Side chains at the interface of a minibinder and SWR1-complex protein 7

A methionine sits among leucines and alanines on a helix near the end of our target, SWR1-complex protein 7 from Saccharomycetaceae. We compare variants of a 63-residue minibinder against this site. All structures and binding effects here are model predictions, and experiments might show something different.

Target sequence: MEYKYNVTLLLLQVVLHRQQELAHQDKTLSQISLLREPVVDTAVLERFSAHRVVRLYAPELCGLRLEELQAVVREVFARGLAGSAEDTPVTLITLANHYYRLRVQELELQELPKLKELMESAAGLRT

Starting binder: SEFTEFNKELLLAIEQIFLKDPIPDSLIRQAADLVEEYANISKSPRVSEMFRKKAEKLRKKIQ

Modelled complex:
């Protein structure tokens, strides 16, 4: 199932930040390995499902169980860098960059025009 | 009033989309310009100040 790009980007960022914490807490953990096969634990679940972006854009994800969230992350990794011309390895960083570019396009083509329309409509309502 | 709630929701959306998300400086700048223009056309000094401060916050993110 495909989610809005900002939701997927948020998930990847929460997971990435968690890997940084885990690597800091346990110096025997390989940061490179965590980028390729991240740990998705209850801290990730709590931070992701409480986020306002999830509530606004994907409210069905607010009530996920841990193994369901783990499955979502696996699906994002399995889908990979579809549409990319690069032969780049699939990691948290390359996936986050991929969804960042998609989110930028979404902001440019949808969110900024929508914001402009809302502001113009509000100005018209005061005539 | 509906206008007051509209402006509160608009400020929240700007915060969530452009200040909380990692986005390019050029898009933050475009958002700041839109926010400042909205502040300039507002008849309420309080609303104008709220949105002008938001535009300043957006521009500081790209500094």
């Amino acid at each position: 199932m495909e989610y809005k790009y900002n939701v997927t980007l948020l998930l990847l960022q929460v997971v990435l930040h968690r890997q940084q914490e885990l690597a800091h807490q346990d110096k025997t953990l390989s940061q490179i390995s965590l980028l390729r096969e991240p740990v998705v634990d209850t801290a990730v679940l709590e931070r992701f499902s409480a986020h306002r972006v999830v509530r606004l854009y994907a409210p069905e994800l607010c009530g996920l169980r841990l193994e369901e969230l783990q499955a979502v992350v696996r699906e994002v990794f399995a889908r990979g860098l579809a549409g990319s011309a690069e032969d780049t390895p699939v990691t948290l960083i390359t996936l986050a960059n991929h969804y960042y570019r998609l989110r930028v396009q979404e902001l440019e083509l949808q969110e900024l025009p929508k914001l402009k329309e809302l502001m113009e409509s509000a100005a018209g309502l005061r005539t | 009033s509906e206008f007051t709630e509209f402006n509160k929701e608009l400020l929240l959306a700007i915060e969530q989309i452009f200040l909380k998300d990692p986005i390019p400086d050029s898009l933050i700048r475009q958002a700041a310009d839109l926010v400042e223009e909205y502040a300039n056309i507002s008849k309420s000094p309080r609303v104008s100040e709220m949105f002008r401060k938001k535009a300043e916050k957006l521009r500081k993110k790209i500094q």

Every change is made to the binder, and each variant is judged against the baseline, the best design so far.

Q: What happens with Leu10 to Phe in helix 1 and Lys43 to Arg in a loop? The starting binder has no reliable pose, so its contacts are unknown.

A: Predicted affinity is lower. The variant cannot be placed reliably either, leaving the cause open.

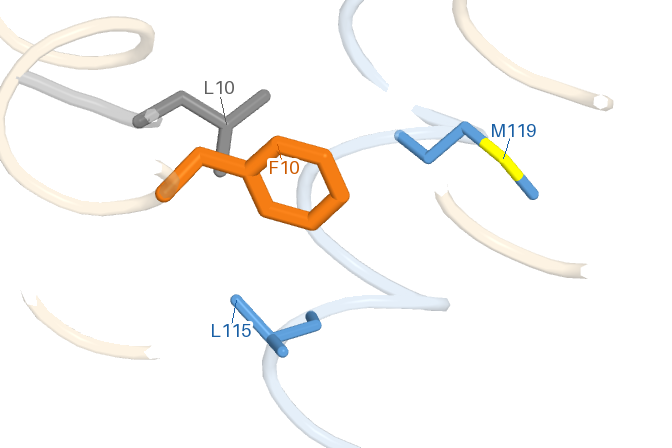
Leu10 to Phe near target Leu115 and Met119, with the old side chain gray, the new one orange and target residues blue. Only one of the repeated predictions is pictured each time, with dashes for its possible hydrogen bonds; the discussion ignores those that don't recur across predictions.

Q: What about Asp21 to Met, in the loop after helix 1, with Val35 to Phe in helix 2?

A: The pair comes out behind in the prediction. With no trustworthy pose, we cannot say which change matters.

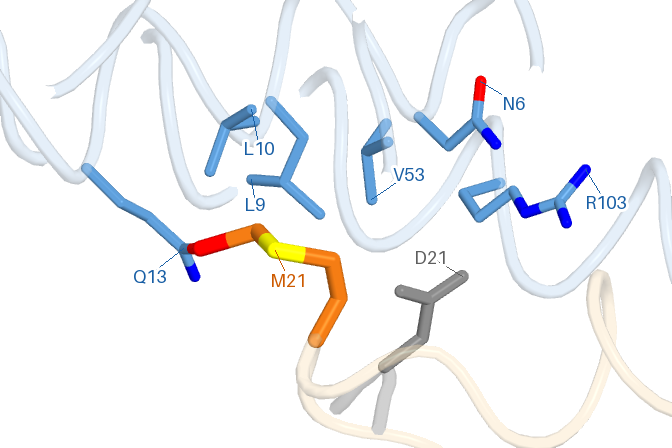
Asp21 to Met, with target residues including Asn6 and Arg103.

Q: How does Pro22 to Leu in that loop fare alongside Gln30 to Trp in helix 2?

A: The predicted effect is negative. Losing proline may loosen the loop, but no dependable contacts support this.

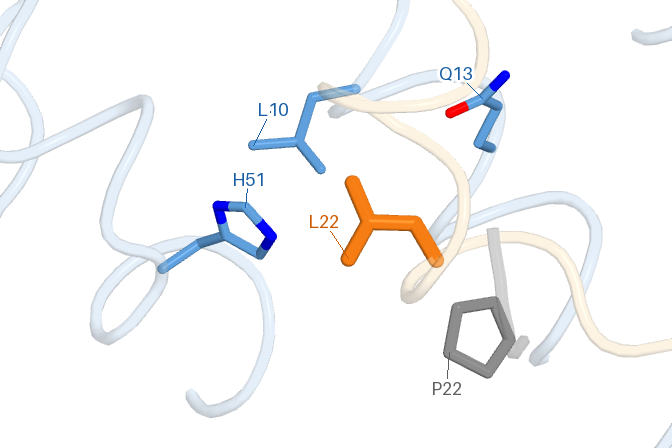
Pro22 to Leu near target Leu10, Gln13 and His51, with the old binder laid onto the new pose.

Q: Does Leu10 to Ile, which keeps the size but moves the branch, matter?

A: Predicted affinity is about the same, and the pose remains uncertain. We keep leucine.

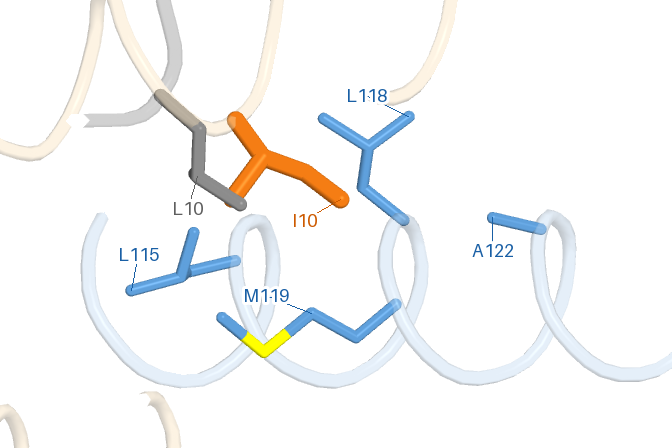
Leu10 to Ile, with target Leu115, Leu118, Met119 and Ala122.

Q: And Leu10 to Trp?

A: This is predicted to weaken binding, again without a settled pose. Both aromatic variants lose ground, hinting that rings suit this position poorly.

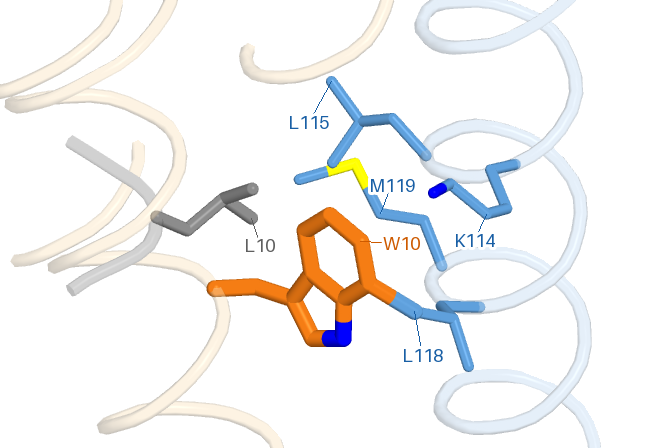
Leu10 to Trp, with target Lys114, Leu115, Leu118 and Met119.

Q: What does Ile23 to Val, trimming one carbon from a loop residue, do?

A: Predicted affinity is higher, and this becomes the baseline. The binder now has a credible pose, with Val23 against target Leu107. The smaller side chain may let the loop sit closer.

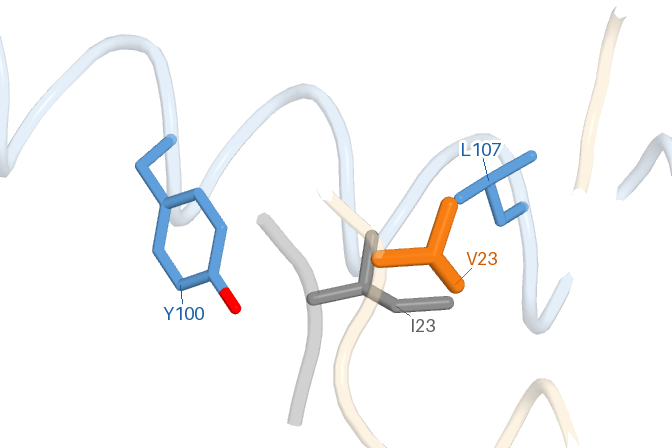
Ile23 to Val, with target Tyr100 and Leu107.

Q: Next door, Pro24 rests on target Tyr100 and Val104. What follows from Pro24 to Leu?

A: The predicted effect is strongly negative, and the pose becomes unreliable. Proline's ring probably both shapes the loop and supplies a compact contact.

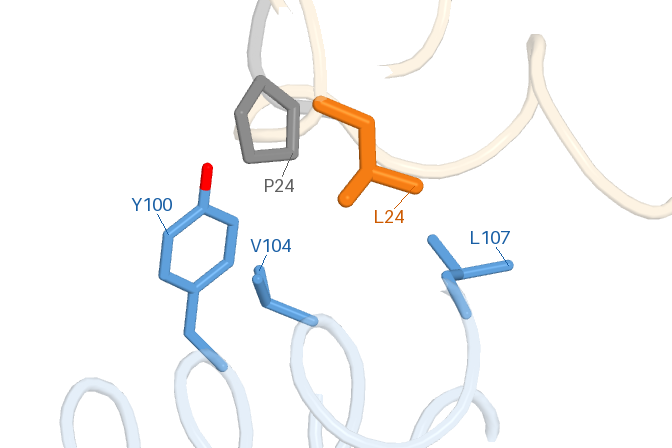
Pro24 to Leu, laid onto the baseline pose beside target Tyr100, Val104 and Leu107.

Q: Binder Leu10 now lies against target Leu115 and Met119. How does Leu10 to Met compare?

A: It comes out far behind in the prediction, with no secure placement. Since only isoleucine has matched leucine here, a branched aliphatic shape seems to matter beyond hydrophobicity alone.

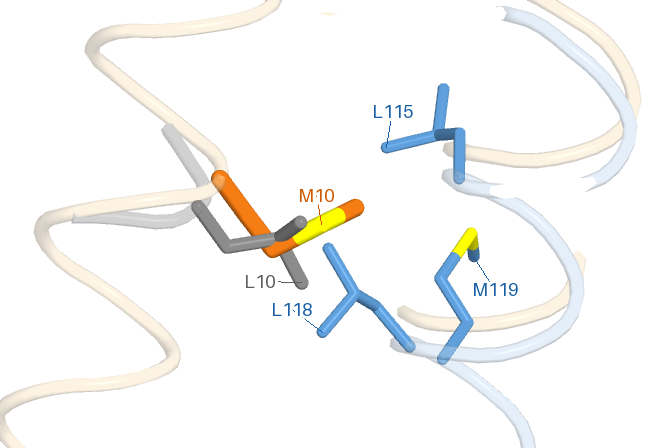
Leu10 to Met, with target Leu115, Leu118 and Met119.

Q: Val23 touches target Leu107, and Leu34 in helix 2 touches target Lys116. What of Val23 to Leu with Leu34 to Arg?

A: Predicted affinity is much lower, and the pose is uncertain. Leucine may crowd the loop, or arginine may repel the lysine; the pair cannot separate these ideas.

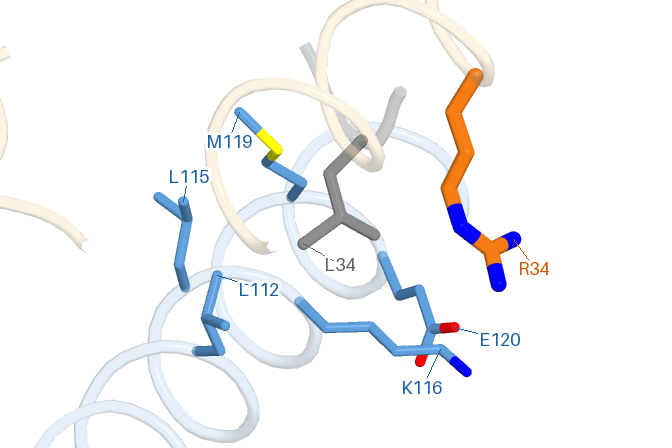
Leu34 to Arg, laid onto the baseline pose near target Leu115, Lys116 and Met119.

Q: Ala31 in helix 2 only grazes target Leu112. What would you expect from Ala31 to Lys?

A: It is predicted to weaken binding greatly, leaving no dependable pose. A long, charged side chain probably fits poorly beside that leucine.

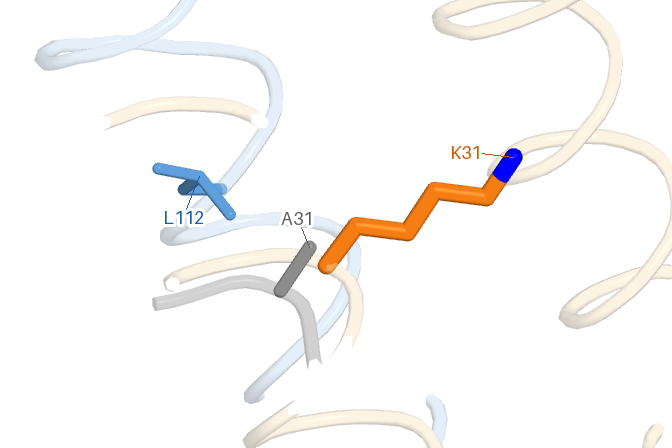
Ala31 to Lys, laid onto the baseline pose beside target Leu112.

Q: Ile17 in helix 1 brushes target Tyr57, Arg103, Leu107 and Glu111, while Asp21 forms a salt bridge with target Arg52. What about Ile17 to Met with Asp21 to Trp?

A: The pair comes out ahead in the prediction and is carried forward. Met17 meets target Leu107 and Glu111, and Trp21 lies against target Tyr100, Arg103 and Leu107. Among other shifts, the backbone of binder Pro22 gains a hydrogen bond to target Tyr100. Broader packing may explain the gain, though neither change can claim it alone.

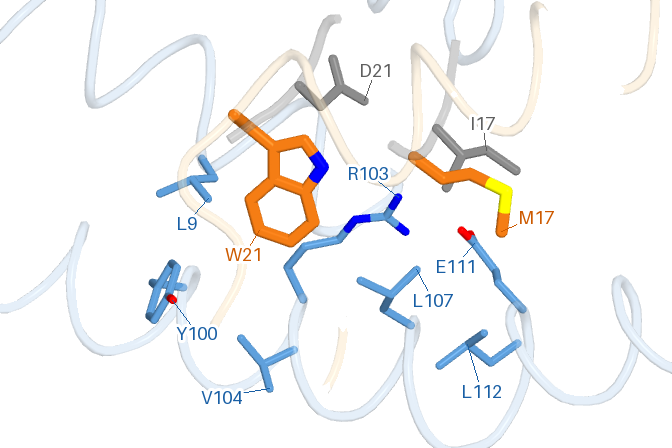
Asp21 to Trp and Ile17 to Met, with target residues including Tyr100, Arg103, Leu107 and Glu111.

Q: Phe18 in helix 1 contacts target Leu107 and Leu112. What does Phe18 to Tyr do?

A: Predicted affinity is far lower, and the binder cannot be placed with confidence. Burying a hydroxyl among leucines is a likely cost.

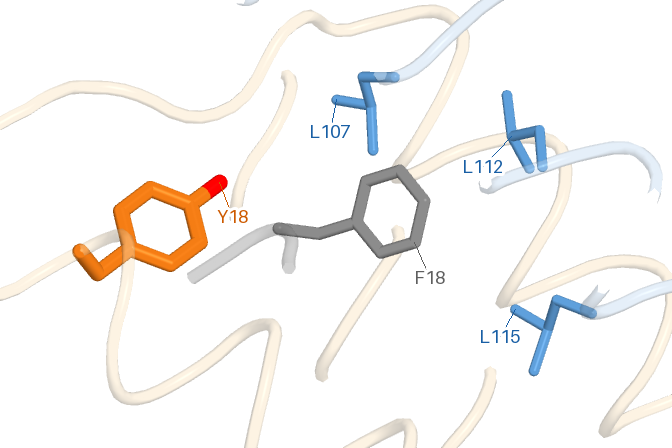
Phe18 to Tyr, laid onto the baseline pose near target Leu107, Leu112 and Leu115.

Q: With Trp21 resting on target Tyr100, Arg103 and Leu107, how does Trp21 to Glu fare?

A: It is predicted to strengthen binding and joins the baseline. Glu21 touches and hydrogen-bonds to target Asn6 and forms a salt bridge with target Arg103. Met17 also reaches target Leu115, while binder Lys20 approaches the like charge of target Arg52. Glutamate, a carbon longer than the original aspartate, seems well sized for its polar partners.

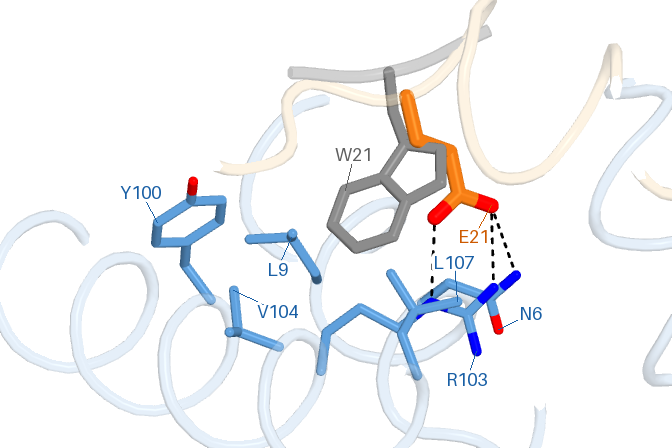
Trp21 to Glu, with target residues including Asn6, Tyr100 and Arg103.

Q: Phe6 in helix 1 sits on target Leu118 and Ala122, and Met17 on target Leu107, Glu111 and Leu115. What happens with Phe6 to Leu and Met17 to Ile?

A: The predicted effect is positive, and both are kept. Leu6 contacts target Ser121 and Ala122, while Ile17 returns to glancing contacts. Binder Glu9 and Leu10 now reach target Leu118, and binder Phe3 reaches target Ala122, although binder Leu34 and Ile41 lose some packing. The smaller residue at position 6 may let helix 1 settle closer, but its effect is not isolated.

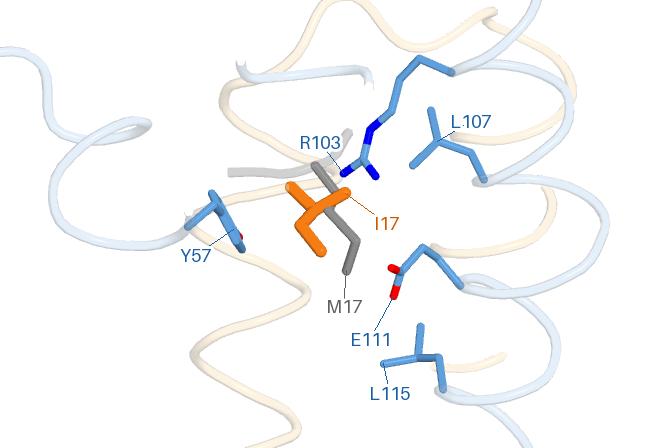
Met17 to Ile, with target Tyr57, Arg103, Leu107, Glu111 and Leu115.

Q: Gln16 in helix 1 hydrogen-bonds to target Arg52 and touches target Leu56; Phe18 now contacts target Glu111 and Leu112. What of Gln16 to Asn with Phe18 to Gly?

A: This variant comes out far behind in the prediction and lacks a reliable pose. Asparagine may fall short of the arginine, while glycine removes the ring and may destabilize the helix. Either could be responsible.

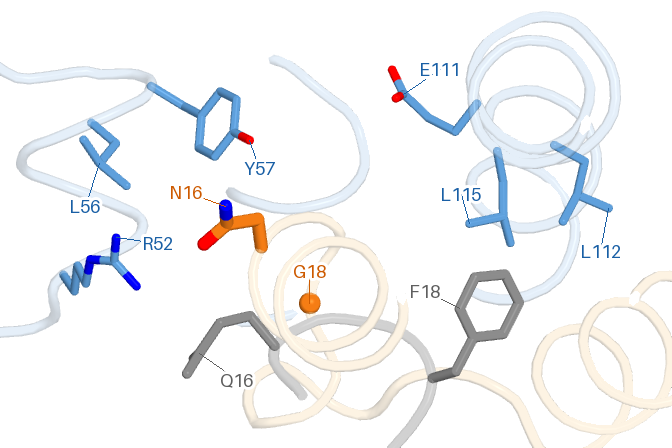
Gln16 to Asn and Phe18 to Gly, with target residues including Arg52, Leu56, Glu111 and Leu112.

Q: Glu2, at the start of helix 1, leans on target Leu125. What does Glu2 to Asp do?

A: The predicted effect is roughly neutral, so the baseline stays. Asp2 only skims that leucine, suggesting this edge contact contributes little.

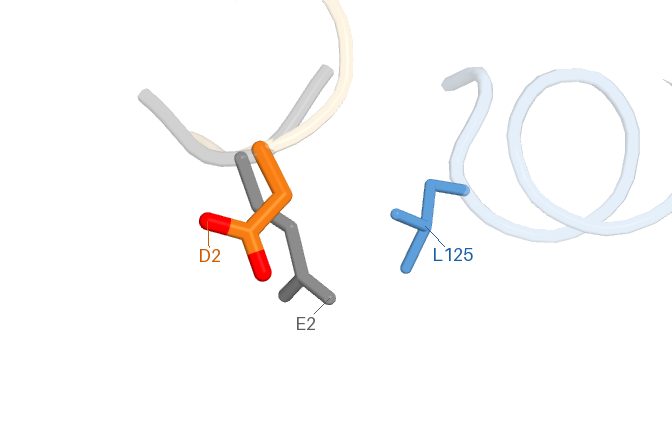
Glu2 to Asp, with target Leu125.

Q: Glu21 has a hydrogen bond to target Asn6 and a salt bridge to target Arg103. How does Glu21 to Met compare?

A: Predicted affinity is much lower, with no trustworthy pose. Methionine cannot replace those polar interactions, and presumably lacks the broad packing surface that tryptophan offers.

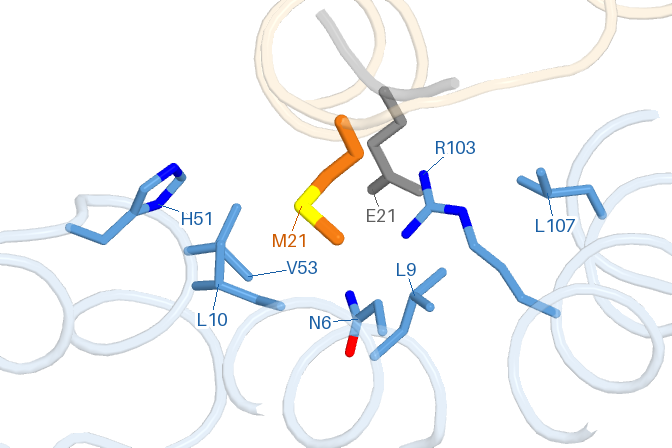
Glu21 to Met, with target residues including Asn6, Arg103 and Leu107.

The best design overall carries Phe6 to Leu, Asp21 to Glu and Ile23 to Val. It comes out far ahead of the start in the prediction, with a confidently modelled interface.

Final binder: SEFTELNKELLLAIEQIFLKEPVPDSLIRQAADLVEEYANISKSPRVSEMFRKKAEKLRKKIQ

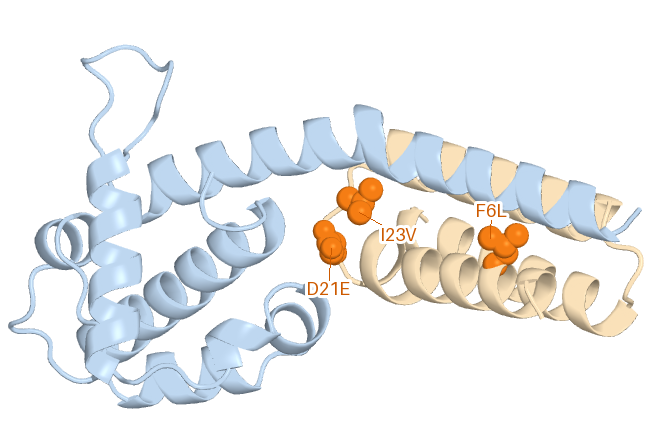
The final complex, with the target pale blue, the binder pale orange and side chains that differ from the start as orange spheres.

So what does this target want? The predictions favor a closely fitted hydrophobic face along the target helix that carries Met119. On binder helix 1, that means leucine at position 6, a branched aliphatic residue at 10 and phenylalanine at 18, with Gln16 reaching target Arg52. On binder helix 2, Leu27 and Gln30 cover target Leu112, Ala31 stays small, and Leu34, Val35 and Tyr38 gather around target Met119, though most of these are not tested individually.

In the binder's loop, the predictions favor glutamate at 21 for target Asn6 and Arg103, a compact valine at 23 for target Leu107, and prolines on either side of it. They disfavor rings or methionine at binder position 10, a hydroxyl on the ring at 18, methionine at 21, leucine at 24, and long positive side chains on the contact face of helix 2.